# Side-chain swaps in a minibinder against a DUF2383 domain

The target is a bacterial DUF2383 domain-containing protein.

Target sequence: MNQEAVTILNDLVETLKDGEKGFSVAAEDTKDATLKTLFSTYSQERAACARELQSLVTSLGGAPEQGGSVAGAAHRGWINLKAAVTGRDDAAILSECERGEDYAKSDYKKALDKTLPQEIRMVVERQYSAILKSHDRVKALRDQRKAASN

Starting binder: SIRALARRQFDGMVDYFLARYGELLKDDPLFYAFLDEARPFYIRAMYEAWESGEDLDAKYRLFRDKFFPILRIFVRDARRRRAQ

All structures and outcomes below are computational predictions, untested by experiment.

## 1. F34M and D77Y

Benchmarked against the starting binder, the first current lead, the F34M/D77Y variant ranks far lower for predicted binding. In the lead, binder F34 rests against target W78, and binder D77 against target V70. With a flexible methionine and a bulky tyrosine in their places, no reliable complex emerges. The cost cannot be assigned to either swap, and both are dropped.

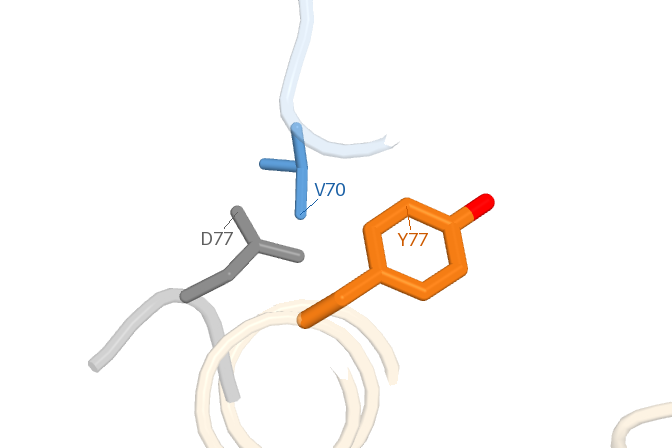
D77Y beside target V70, with the old side chain gray, the new one orange and target residues blue. Dashes in these pictures mark polar contacts in a single prediction; a bond that most other predictions lack is treated as absent in the text.

## 2. F63M and D77Q

Predicted affinity after F63M and D77Q stands below that of the current lead. Binder F63 spans target L81 and V85, whereas methionine reaches only V85. Q77 still meets target V70. Nearby, binder F41 gains target L81 while binder L62 loses V85. The broad ring may cover this hydrophobic patch better, though the glutamine could also contribute.

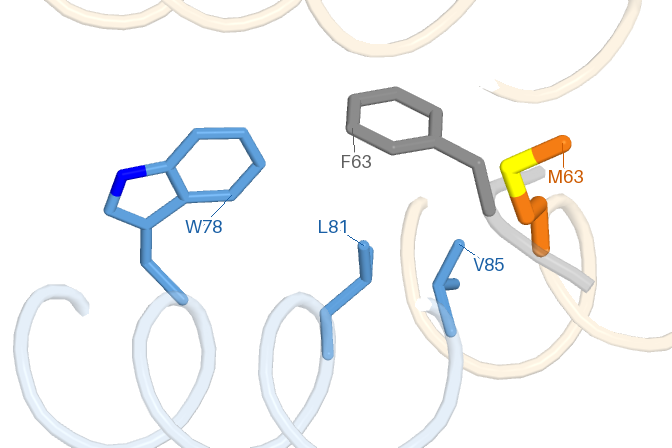
F63M with target W78, L81 and V85.

## 3. A38N and F41L

Against the target, the A38N/F41L form is predicted to perform far worse than the current lead. Binder A38 lies against target W78, and binder F41 covers target W78, K82, V85 and T86. The variant cannot be placed with confidence. Leucine may be too small for that surface, and asparagine may crowd the tryptophan.

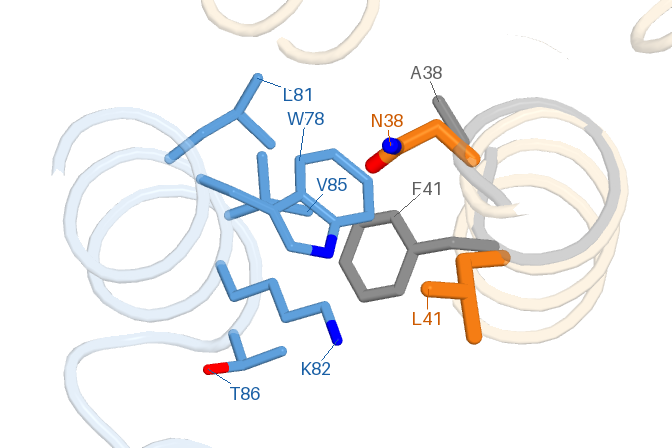
F41L and A38N laid onto the earlier pose, with target W78, L81, K82, V85 and T86.

## 4. L30R and A38S

The L30R/A38S variant ranks about equally with the current lead for predicted binding. Binder L30 only grazes target A71, and arginine just brushes V70 and A71. Serine keeps the contact with target W78, probably because it is nearly as small as alanine. Binder F67 gains target L81, while binder K66 loses its hydrogen bond to target N80. Neither swap is kept.

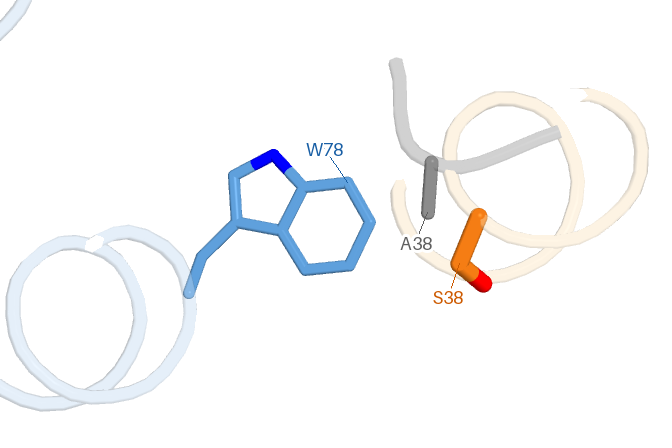
A38S beside target W78.

## 5. F34L and D77N

Modelled affinity after F34L and D77N stands roughly level with that of the current lead. Leucine preserves the contact with target W78, asparagine preserves that with target V70, and binder F67 again picks up target L81. In this pairing, neither the ring at 34 nor the charge at 77 appears essential. The lead is unchanged.

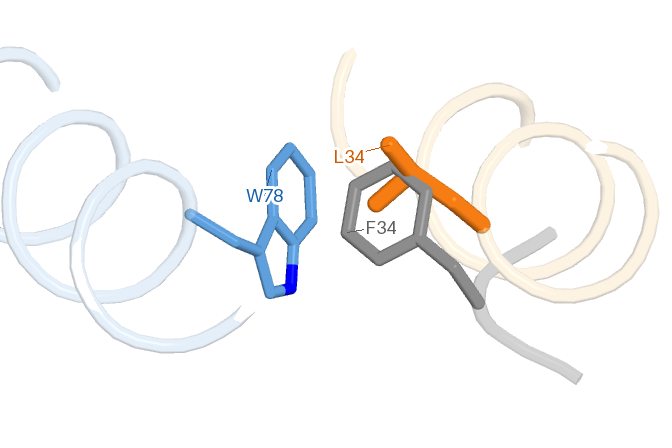
F34L beside target W78.

## 6. A4G and P29D

The A4G/P29D form is predicted to bind better than the current lead, and replaces it. Neither position, in the binder's first and second helices respectively, touches the target steadily before or after. The hydrogen bond from binder K66 to target N80 even disappears. The contacts do not explain the gain, and both swaps are carried forward.

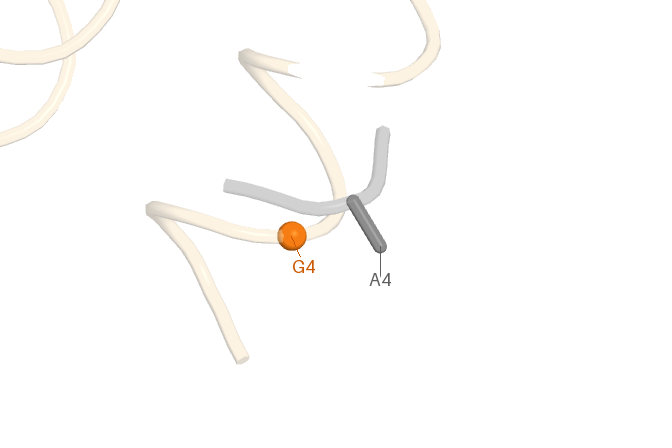
A4G, with no target residue close enough to be drawn.

## 7. E37N and F41K

Benchmarked against the new lead, the E37N/F41K variant ranks far lower for predicted binding. In the lead, binder E37 hydrogen-bonds to target W78 and forms a salt bridge with target R99, despite the like charge of target E96 nearby. Asparagine is shorter and neutral, while lysine brings a charge to the largely nonpolar site of binder F41. Either change might explain why no dependable pose is found.

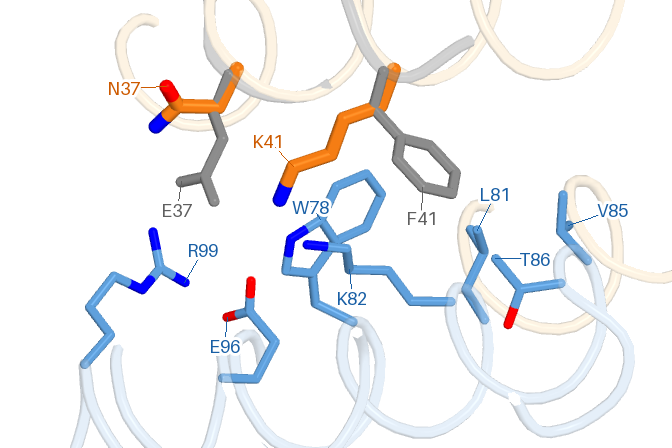
F41K and E37N laid onto the earlier pose, with target residues including W78, V85, E96 and R99.

## 8. A38M and F63W

Expected affinity after A38M and F63W stands far below that of the current lead. M38 still touches target W78, but W63 meets target W78 and L81 instead of L81 and V85. The binder shifts, its E37 losing the salt bridge to target R99 and its F41 losing target V85. Two larger side chains around one tryptophan probably overfill the site.

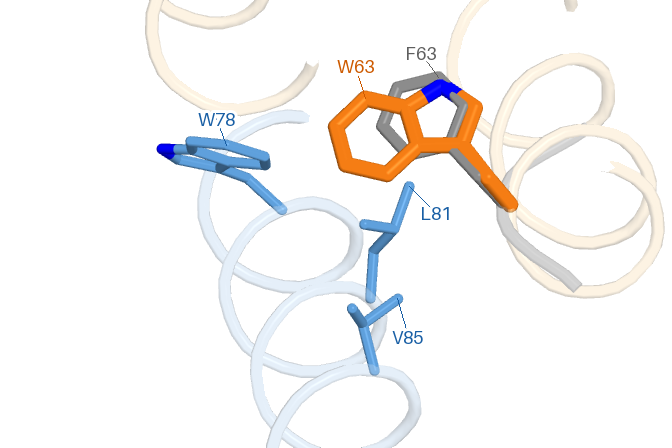
F63W with target W78, L81 and V85, the old binder laid onto the new pose.

## 9. A38L and F41I

Against the target, the A38L/F41I form is predicted to fare far worse than the current lead. Both replacements are hydrophobic, yet the binding position becomes uncertain. Leucine adds bulk where alanine fits against target W78, and isoleucine lacks the ring that stretches from W78 to target T86. Shape seems to matter as well as hydrophobicity.

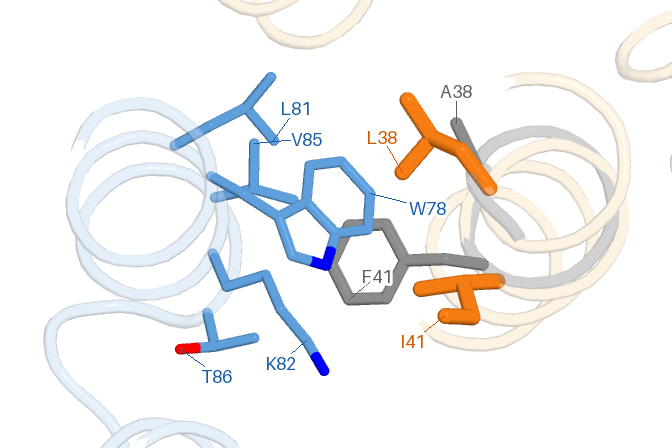
F41I and A38L laid onto the earlier pose, with target W78, L81, K82, V85 and T86.

## 10. F68Y and D77E

Compared with the current lead, the F68Y/D77E variant ranks lower for predicted binding. Binder position 68 has no lasting target contact with either ring, and glutamate touches target V70 as aspartate does. The contacts leave this decline unexplained.

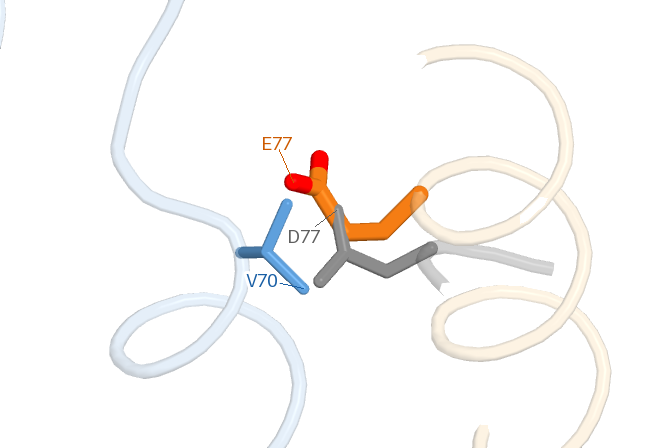
D77E beside target V70.

## 11. K59D and F63L

Computed affinity after K59D and F63L falls far below that of the current lead, and no trustworthy pose remains. Binder K59 donates a hydrogen bond to the backbone of target V85, which a short, acidic aspartate cannot be expected to reproduce. Leucine also offers target L81 and V85 less surface than binder F63 does. Both losses may contribute.

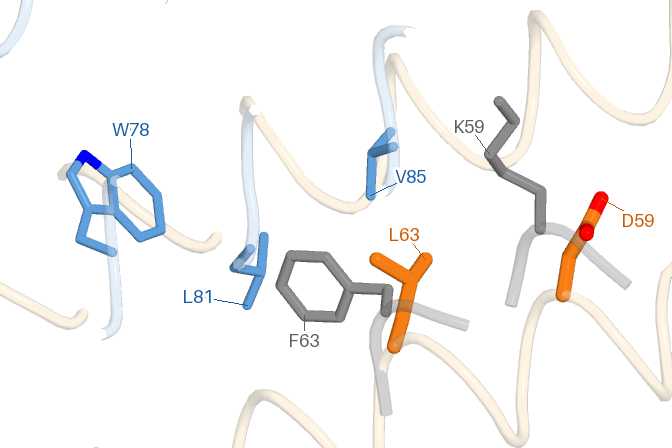
F63L and K59D with target W78, L81 and V85.

## 12. E37N and F67V

The E37N/F67V form is predicted to perform far worse than the current lead. Asparagine removes the charge that pairs with target R99, and valine shortens a binder side chain that reaches target L81. As in step 7, the complex cannot be modelled reliably. The recurrence casts suspicion on E37N, although it is never tested alone.

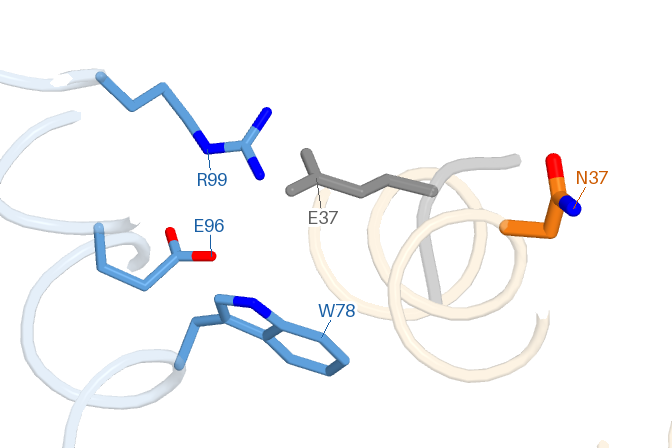
E37N with target W78, E96 and R99.

## 13. E37W and I73Y

Set against the current lead, the E37W/I73Y variant ranks far lower for predicted binding. Binder W37 makes only glancing contact with target W78, without glutamate's hydrogen bond or salt bridge. Y73 keeps isoleucine's contact with target A73, while binder L62 loses target V85. The missing polar bonds are a plausible cause, though the tyrosine may share responsibility.

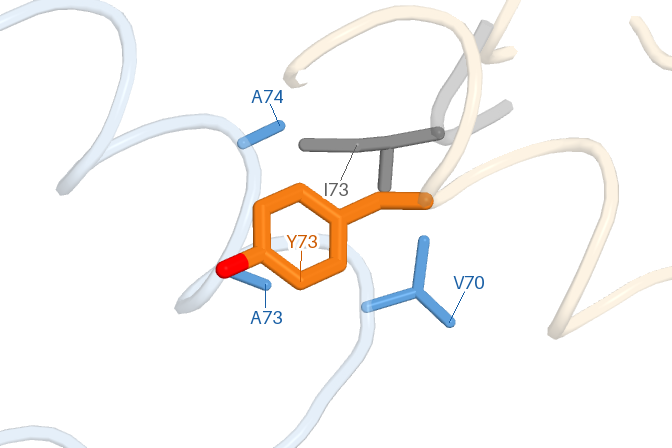
I73Y with target V70, A73 and A74.

## 14. F31A and A45V

Predicted affinity after F31A and A45V stands far above that of the current lead. In the binder's second helix, A45 scarcely reaches target V85, whereas valine sits firmly against it. Position 31 has no steady target contact in either form. Binder L30, K59 and F74 also gain packing with target A71, V85 and V70, respectively.

Valine plausibly fills a gap, and removing the ring at 31 may let the helices settle, but the effects cannot be separated. Both swaps enter the new lead.

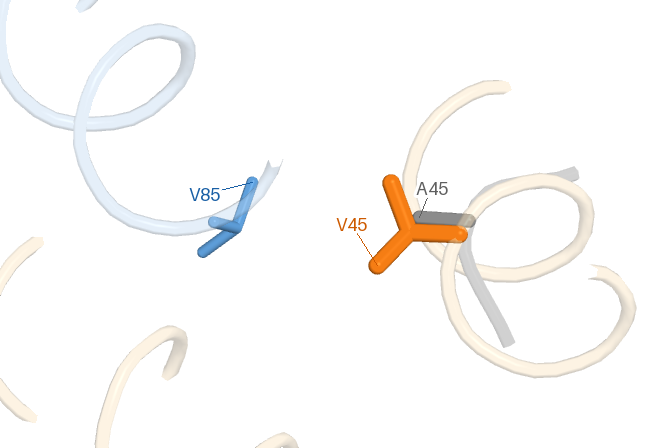
A45V beside target V85.

## 15. L62K and I70V

Against the target, the L62K/I70V form is predicted to do worse than the new lead. Binder L62 nestles against target A84 and V85, which lysine merely skims. Binder I70 touches target A74, G77, W78 and L81, but the shorter valine retains only the first two. Both swaps thin the nonpolar contact, which probably accounts for the decline.

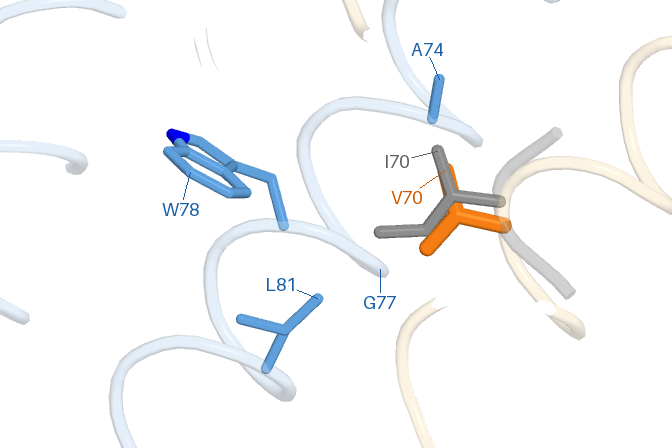
I70V with target A74, G77, W78 and L81.

## 16. F34M and I70L

Benchmarked against the current lead, the F34M/I70L variant ranks far lower for predicted binding. M34 keeps target W78 and adds target A74, but binder L70 loses target L81, which binder F67 now touches. Binder E37 loses its salt bridge, and binder K59 its packing with target V85. Isoleucine's branching may suit this site best, although F34M also features in the poor result of step 1.

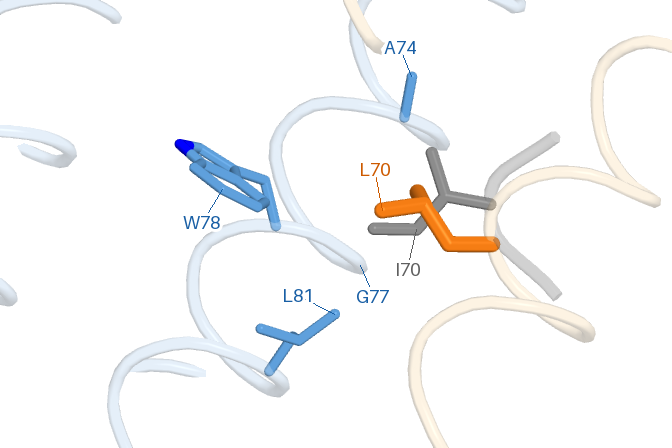
I70L with target A74, G77, W78 and L81.

## 17. L62R and D77E

Modelled affinity after L62R and D77E lies far below that of the current lead. Arginine keeps target A84 but loses V85, while E77 still meets target V70. Binder I70 loses target W78, and binder F67 gains target L81. As with lysine, a long, charged side chain at 62 seems ill suited to this nonpolar spot, but D77E also accompanies the decline in step 10.

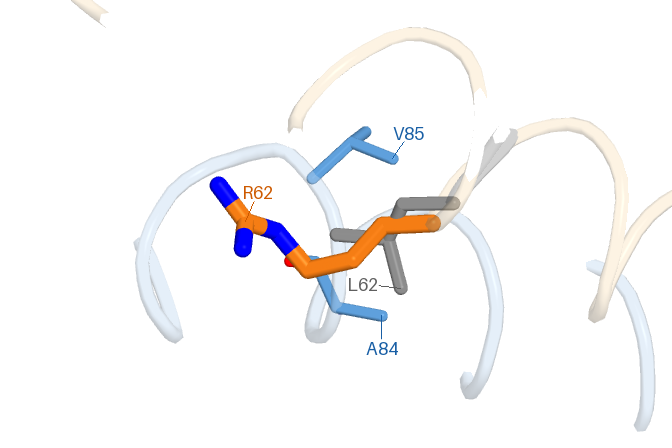
L62R with target A84 and V85.

## 18. E37L and L62F

The E37L/L62F form is predicted to perform far worse than the current lead. Leucine still touches target W78 but forfeits the hydrogen bond and the salt bridge to target R99. F62 retains target A84 and V85, and binder F67 gains target L81, yet binder V45, K59 and F63 all lose packing with V85. The larger ring may displace its neighbours, compounding the polar losses.

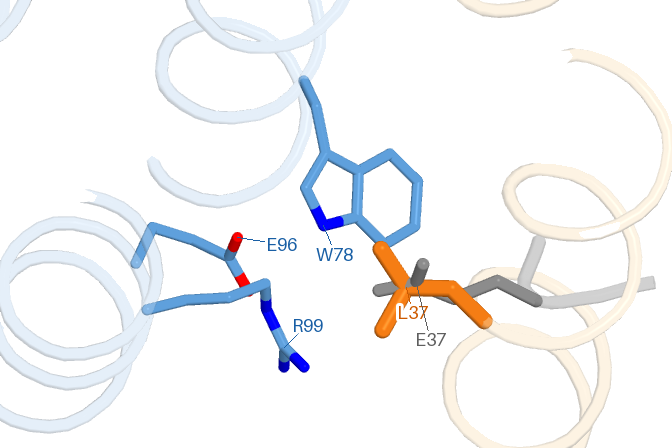
E37L with target W78, E96 and R99.

## What the target wants from a binder

The best design is the lead from step 14, carrying A4G, P29D, F31A and A45V. It ranks far above the starting binder for predicted binding, with a confidently modelled interface.

Final binder: SIRGLARRQFDGMVDYFLARYGELLKDDDLAYAFLDEARPFYIRVMYEAWESGEDLDAKYRLFRDKFFPILRIFVRDARRRRAQ

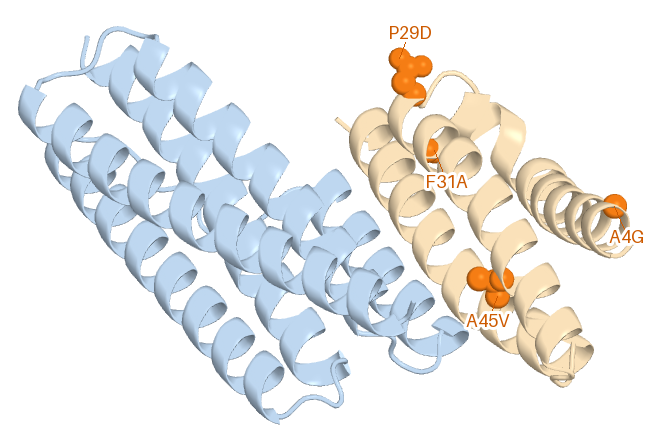
The final complex, target pale blue and binder pale orange, with side chains that differ from the start as orange spheres.

The predictions favor a closely fitted, mostly nonpolar face, formed by the binder's second and third helices around target W78, L81 and V85. Because every step pairs two swaps, individual preferences remain inferences.

Around target W78, the favored binder residues are phenylalanine or leucine at 34, a small alanine or serine at 38, and isoleucine at 70. Phenylalanines at 41 and 63, leucine at 62 and valine at 45 enclose target V85. Polar support comes from binder E37, bonded to target W78 and R99, and binder K59, bonded to the V85 backbone. At the edge, binder 77 tolerates aspartate or asparagine beside target V70.

The predictions argue against bulk at binder position 38, charge or a ring at 62, and longer side chains at 77. They also disfavor methionine at 34 and giving up E37, F41, K59, F63 or I70, even where the replacement is chemically similar.